The target is YwlE, a low molecular weight protein-tyrosine-phosphatase from Eubacteriales. The site is a mostly helical surface with adjoining loops, where hydrophobic side chains lie among charged ones.

Target sequence: MRILFVCTGNTCRSCMAEAIFNNICYIKGINAFSAGISIVKNSVASENAVKVLKEDFNIDLNGRKAVQLTEKMLKDNDLILTMTKCIKEIILSAFPNLHNKVYTLNEYIGSEEDIIDPYGGDFIVYKNTILQLKDSIILLIEKLKEDKGIF

The binder is a nanobody (VHH) of 125 residues, starting from this sequence: EVQLVESGGGVVQPGGSLRLSCAASGFTLSSYSMYWYRQAAGIERELIAYITSGGSTRYVDSVKGRFTISRDNSENTMYLQMNSLRAEDTGLYYCARPIDTYYGGRYTRDELFHWGQGTLVTVSS

Numbering is sequential along each chain and follows no antibody scheme. At the start, the binder's CDR3 loop covers target Ile24, Tyr26, Phe57 and Ile138, while CDR1, CDR2 and the framework meet target residues including Asp135, Leu139 and Glu142. Each design is made from, and compared with, the best so far, called the incumbent. All structures here are computed, so every effect on binding is a prediction rather than a measurement.

Is the p.Ser33Phe/p.Asp100Glu design predicted to be a stronger or weaker binder than the starting nanobody?

Result: Neither, it is about on par, and the start remains the incumbent. In CDR1, Phe33 rests against target Asp135 as the serine does. In CDR3, Asp100 only grazes target Asp56 and Lys134, whereas Glu100 makes a backbone hydrogen bond to Lys134. Binder Arg58 and Thr101 also gain contacts, but these add up to no clear advantage.

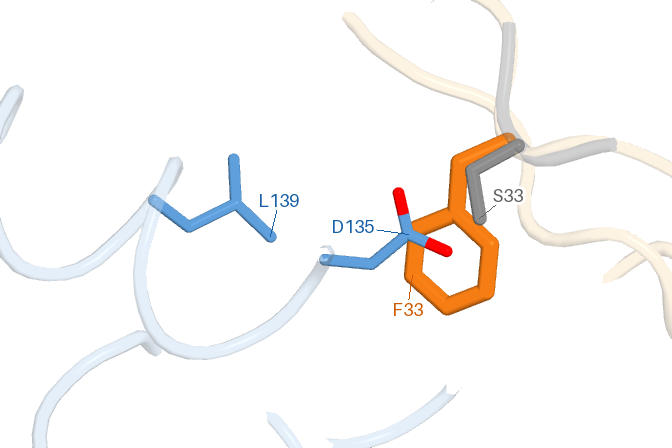
The p.Ser33Phe replacement is shown with the old side chain in gray, the new one in orange, and target Asp135 and Leu139 in blue. The close-ups each come from a single predicted structure, whose polar contacts are dashed; the text goes by what most predictions agree on, which may be fewer bonds.

How does predicted affinity change with p.Ser33Lys/p.Tyr102Met?

Result: It falls sharply, and the pair is dropped. In the incumbent, binder Ser33 touches target Asp135, and Tyr102 in CDR3 lies against target Ile24, Phe57 and Lys134 while pairing its backbone with that of Asp56. The variant cannot be placed reliably on the target. Losing the aromatic ring is a plausible cause, but the two replacements cannot be judged separately.

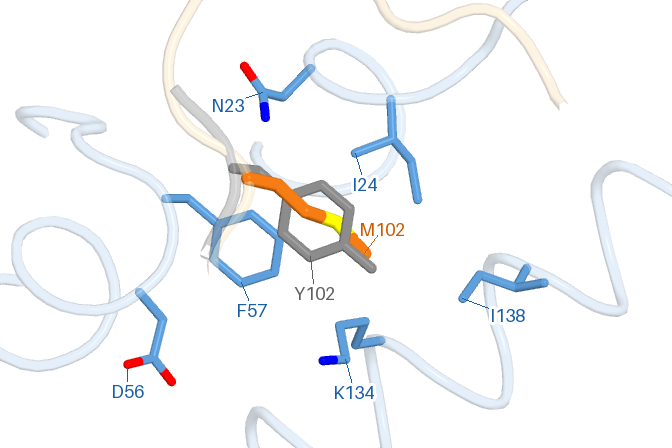
The p.Tyr102Met replacement is shown among target Asn23, Ile24, Asp56, Phe57, Lys134 and Ile138.

If p.Gly54Ser is made, does predicted binding suffer?

Result: No, it holds steady, and the incumbent stays. Gly54 in CDR2 has no consistent contact, while the serine forms a hydrogen bond to target Glu113. Such a bond may do little more than repay the cost of taking both polar groups away from water.

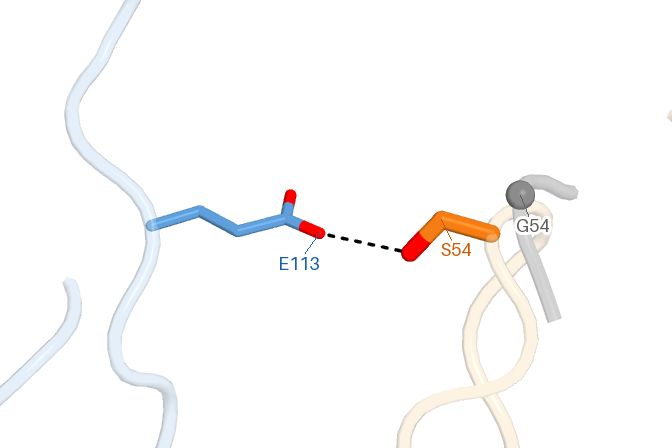
The p.Gly54Ser replacement is shown beside target Glu113.

Does p.Ile99Tyr reduce how well the binder is expected to hold onto the target?

Result: No, the predicted hold becomes firmer, and this design is the new incumbent. Either residue at this CDR3 position bonds to target Lys134 through its backbone. The gains lie elsewhere, as binder Thr101 settles against target Asp56 and binder Arg109 against target Glu142. The ring may therefore act indirectly, by shaping the loop.

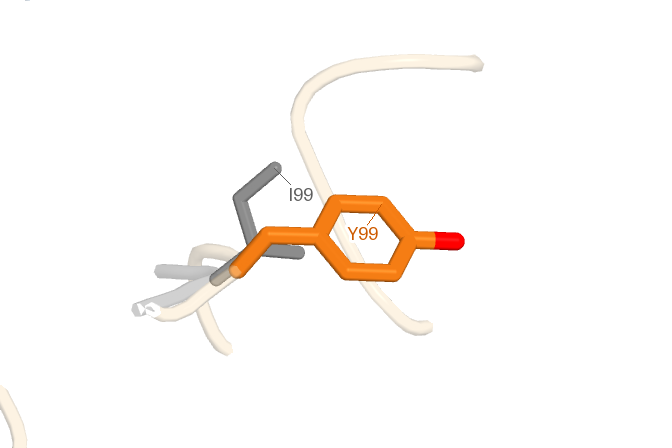
The p.Ile99Tyr replacement is shown, with no target residue near enough to draw.

Does p.Gly105Asn disrupt the binder's modelled association with the target?

Result: No, predicted association is promoted, and Asn105 joins Tyr99 in the incumbent. Gly105 in CDR3 brushes target Asn23, whereas the asparagine has no lasting contact. Elsewhere, binder Arg58 comes to rest on target Gly110. These contacts do not readily explain the gain, though replacing a flexible glycine might steady the loop.

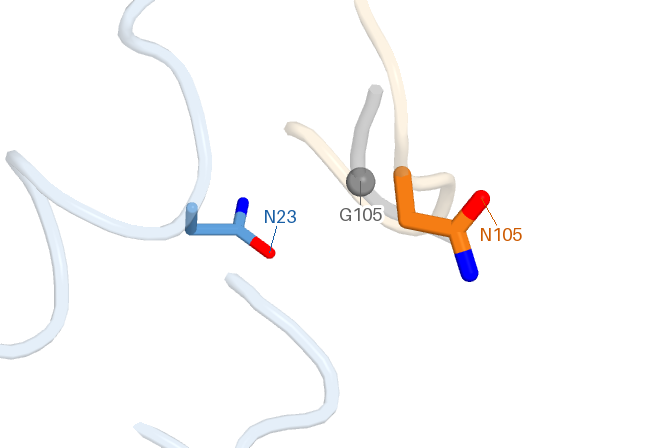
The p.Gly105Asn replacement is shown near target Asn23.

What does p.Arg109His do to the binder's predicted affinity?

Result: It lowers it, so the arginine stays. In the incumbent, this CDR3 residue lies against target Tyr26 and Glu142 and forms a salt bridge with the latter. Histidine keeps the Tyr26 contact and hydrogen-bonds to target Lys145, but loses Glu142. The salt bridge from binder Glu44 to Lys145 also disappears. A shorter, mostly neutral side chain seems a poor substitute beside the target's glutamate.

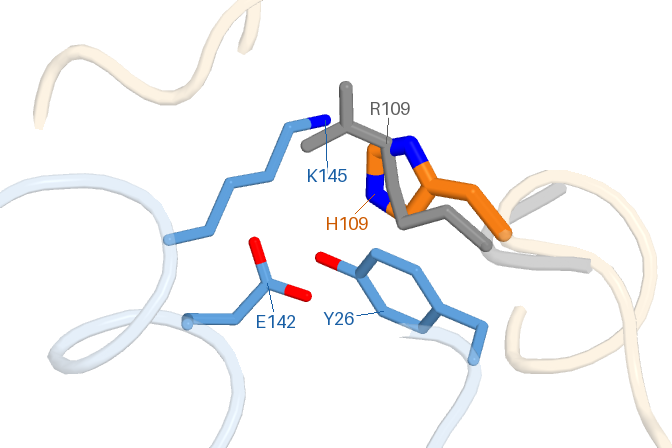
The p.Arg109His replacement is shown with target Tyr26, Glu142 and Lys145.

Is the p.Ser33Asn/p.Leu112Ile design predicted to bind more strongly or more weakly than the incumbent?

Result: Far more weakly, and neither replacement is kept. Binder Ser33 hydrogen-bonds to target Asp135 in the incumbent, and Leu112 in CDR3 sits against target Ile24 and Tyr26. No trustworthy bound arrangement emerges for the variant. Asparagine changes the reach of a polar group and isoleucine branches nearer the backbone, so either could upset the fit.

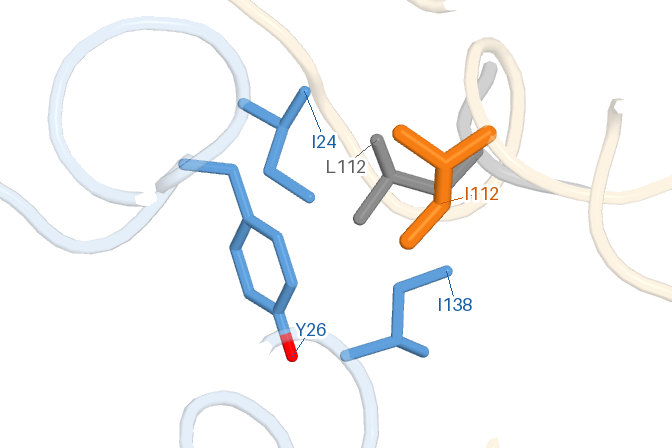
The p.Leu112Ile replacement is overlaid on the incumbent's pose, with target Ile24, Tyr26 and Ile138.

What change in predicted affinity follows from p.Gly54Ser, now that the binder carries Tyr99 and Asn105?

Result: Predicted affinity holds steady, and the glycine is retained. Binder Gly54 still lacks a regular partner, and this time the serine only skims target Glu113. In both backgrounds, a hydroxyl here appears to offer little.

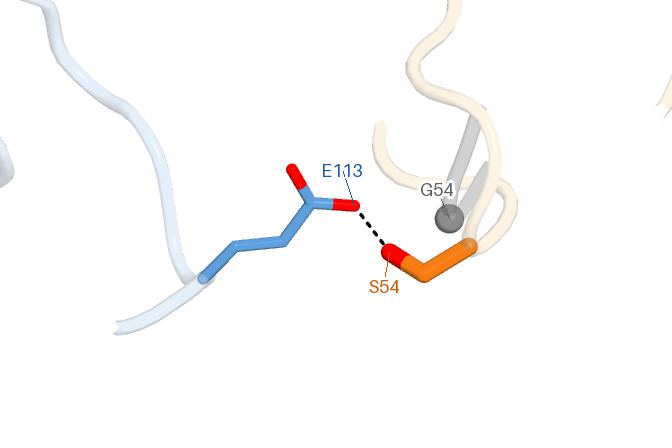
The p.Gly54Ser replacement is shown with target Glu113.

Would modelled binding suffer if p.Ser56Gly were made?

Result: No, it stays about level, and the incumbent is unchanged. Neither residue at this CDR2 position engages the target consistently. Over in CDR3, a backbone hydrogen bond to target Asn23 passes from binder Tyr102 to Gly104, which may be an even trade.

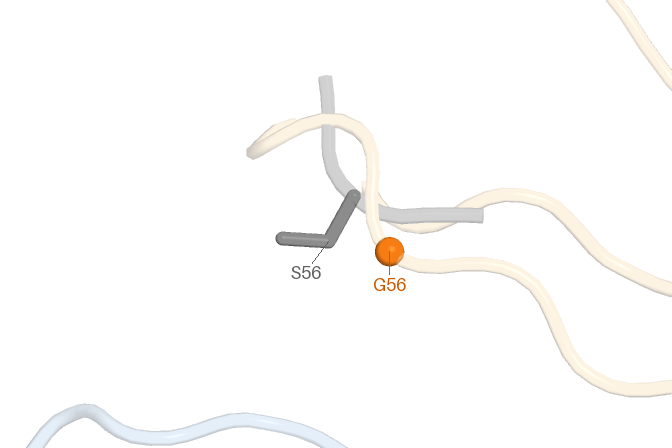
The p.Ser56Gly replacement is shown, with no target residue close enough to include.

Does p.Tyr103Asn loosen the binder's predicted hold on the target?

Result: Yes, the predicted hold is reduced, and the tyrosine stays. Tyr103 in CDR3 spreads across target Asp56, Phe57 and Asn58 and hydrogen-bonds to the backbone of target Glu55. Asparagine scarcely reaches Phe57 and Asn58, and binder Tyr102 loses its backbone bond to target Asn23. A small amide apparently cannot supply the ring's reach and surface.

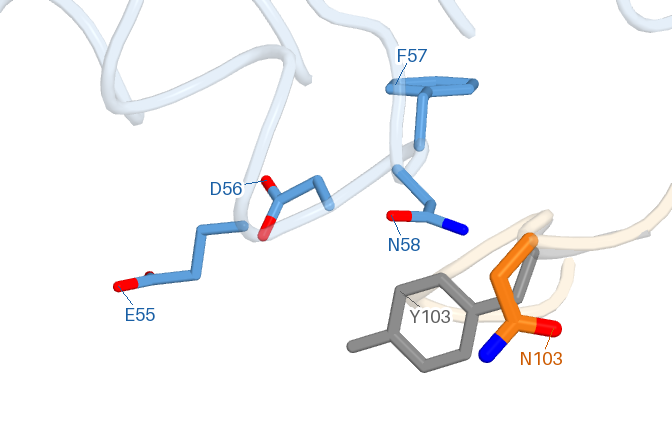
The p.Tyr103Asn replacement is shown with target Glu55, Asp56, Phe57 and Asn58.

Is p.Tyr103Ser/p.Phe113Asp expected to disrupt association with the target?

Result: Yes, predicted association is severely disrupted, and the incumbent stands. The variant has no dependable placement from which to read contacts. It removes both the binder's Tyr103 ring, which covers target Asp56 to Asn58, and its Phe113 ring, which meets target Ile138. A carboxylate beside that isoleucine is probably costly, although its share of the loss is unknown.

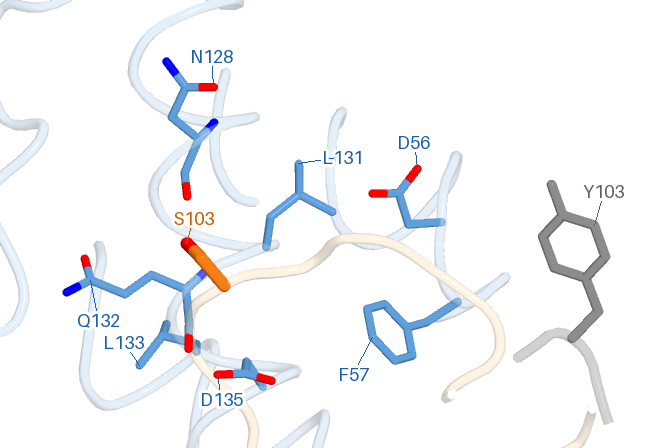
The p.Tyr103Ser replacement is overlaid on the incumbent's pose, with target residues including Asp56, Phe57, Leu131 and Asp135.

What does p.Tyr99Phe do to computed affinity?

Result: Nothing meaningful, so Tyr99 is kept. Binder Phe99 preserves the backbone hydrogen bond to target Lys134. The hydroxyl thus looks dispensable, suggesting that the earlier gain over isoleucine comes from the aromatic ring.

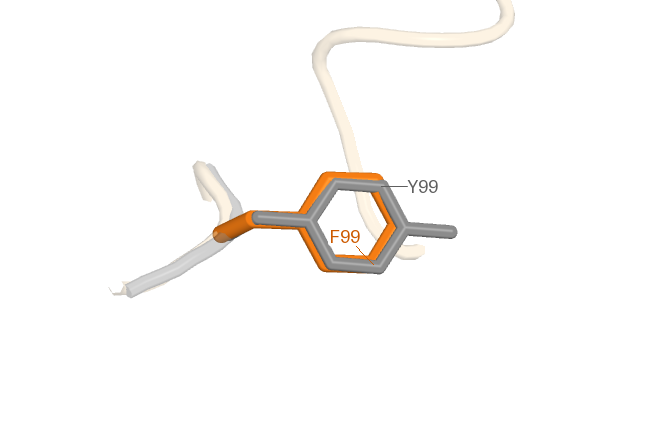
The p.Tyr99Phe replacement is shown, with no target residue within drawing range.

Is the p.Tyr102Val design a stronger or weaker predicted binder than the incumbent?

Result: Much weaker, and it is set aside. Binder Tyr102 nestles among target Ile24, Phe57, Lys134 and Ile138, with its backbone bonded to target Asn23 and Asp56. With valine, the binder's position becomes uncertain. This single replacement shows that hydrophobic character alone is not enough in the model, and suggests that a large ring is needed to span the patch. The earlier pair containing Met102 fits that reading.

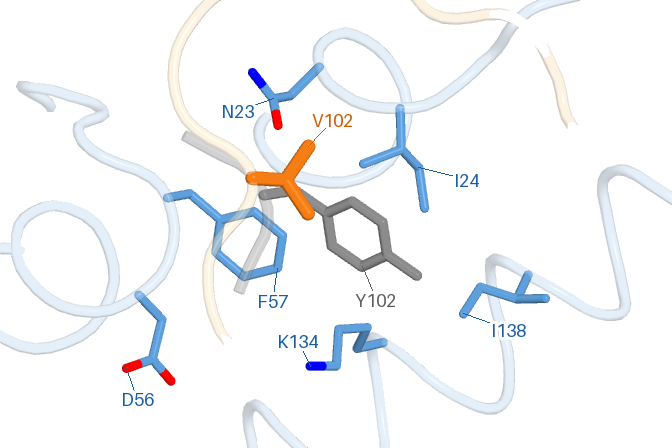
The p.Tyr102Val replacement is shown among target Asn23, Ile24, Asp56, Phe57, Lys134 and Ile138.

How does predicted affinity respond to p.Asp100Tyr/p.Thr108Met?

Result: It falls steeply, and both replacements are discarded. In the incumbent's CDR3, Asp100 makes a backbone hydrogen bond to target Lys134, and Thr108 lightly brushes target Tyr26. The variant yields no convincing complex. Those modest contacts do not explain so large a loss, though either bulkier residue might distort the loop.

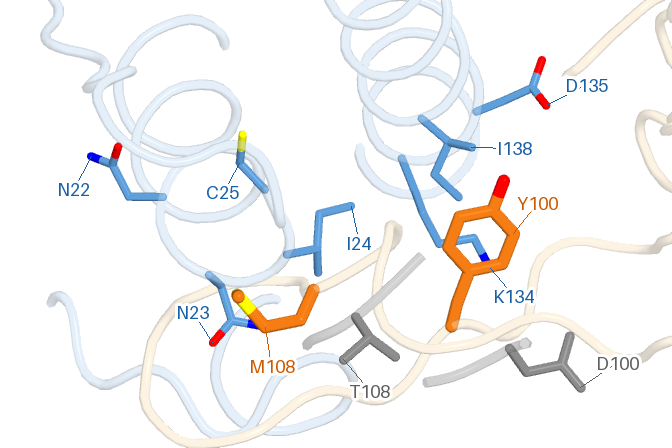
The p.Asp100Tyr/p.Thr108Met design is overlaid on the incumbent's pose, with target residues including Asn23, Ile24, Lys134 and Ile138.

If p.Tyr35Met/p.Ser56Gly is made, does predicted binding suffer?

Result: No, it improves, and both replacements enter the incumbent. Met35 in CDR1 leans on target Leu139 as the tyrosine does, and binder Gly56 just reaches target Gly110, where the serine has no stable contact. Binder Ser33 gains a backbone hydrogen bond to target Asp135 and contact with Leu139, while binder Leu112 meets target Ile138. Since p.Ser56Gly alone is neutral, the methionine is the likelier cause, by itself or together with the glycine. Its flexible chain may let neighbouring residues settle closer.

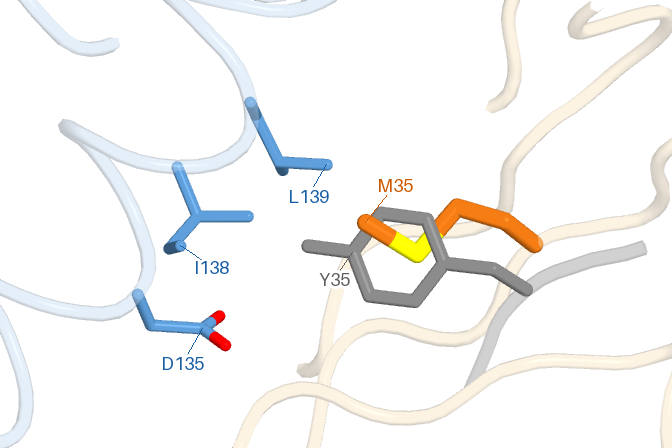
The p.Tyr35Met replacement is shown with target Asp135, Ile138 and Leu139.

Does p.Thr57Gln reduce the binder's modelled hold on the target?

Result: No, the predicted hold is essentially unaffected, and the threonine stays. Both residues at this CDR2 position make only glancing contact with target Gly110, so the longer amide seems to find nothing new to engage.

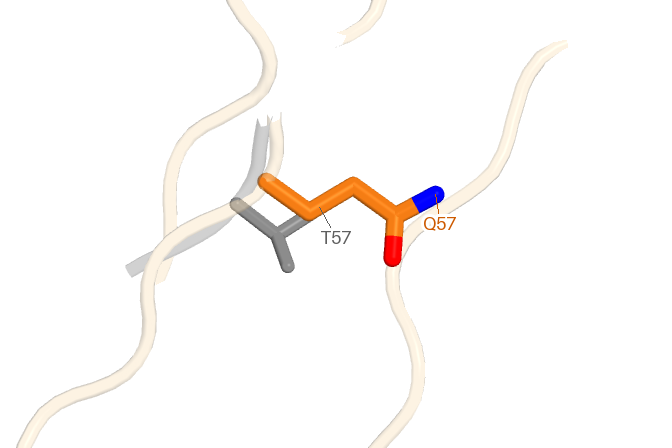
The p.Thr57Gln replacement is shown, with no target residue near enough to appear.

The best design overall carries p.Tyr35Met/p.Ser56Gly/p.Ile99Tyr/p.Gly105Asn. It is predicted to bind far better than the start, with moderate confidence in its modelled interface.

Final sequence: EVQLVESGGGVVQPGGSLRLSCAASGFTLSSYSMMWYRQAAGIERELIAYITSGGGTRYVDSVKGRFTISRDNSENTMYLQMNSLRAEDTGLYYCARPYDTYYGNRYTRDELFHWGQGTLVTVSS

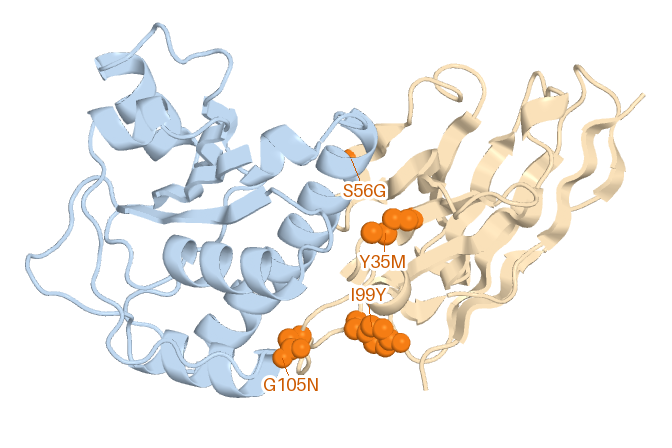
The whole final complex is shown with the target in pale blue, the binder in pale orange, and the side chains that differ from the start as orange spheres.

The predictions favor a binder whose CDR3 covers the target's hydrophobic residues with large side chains. The clearest case is binder Tyr102, against target Ile24, Phe57, Lys134 and Ile138. Binder Leu112 and Phe113 add to the cover of Ile138, although each is changed only as part of a pair. Tyrosine is preferred to asparagine at binder position 103, even though it is not among the final model's main contacts. Beside this patch, target Glu142 is well served by a salt bridge from binder Arg109 and a hydrogen bond from framework Tyr37.

The predictions also favor residues that seem to help indirectly: an aromatic ring at binder position 99, asparagine over glycine at 105, and methionine at 35 against target Leu139, tested alongside binder Gly56. The single replacements at CDR2 positions 54, 56 and 57 make little difference. The changes to avoid are smaller side chains at binder positions 102 and 103 and histidine at 109. The pairs that bring in Lys33 with Met102, Asn33 with Ile112, Ser103 with Asp113, and Tyr100 with Met108 are also strongly disfavored.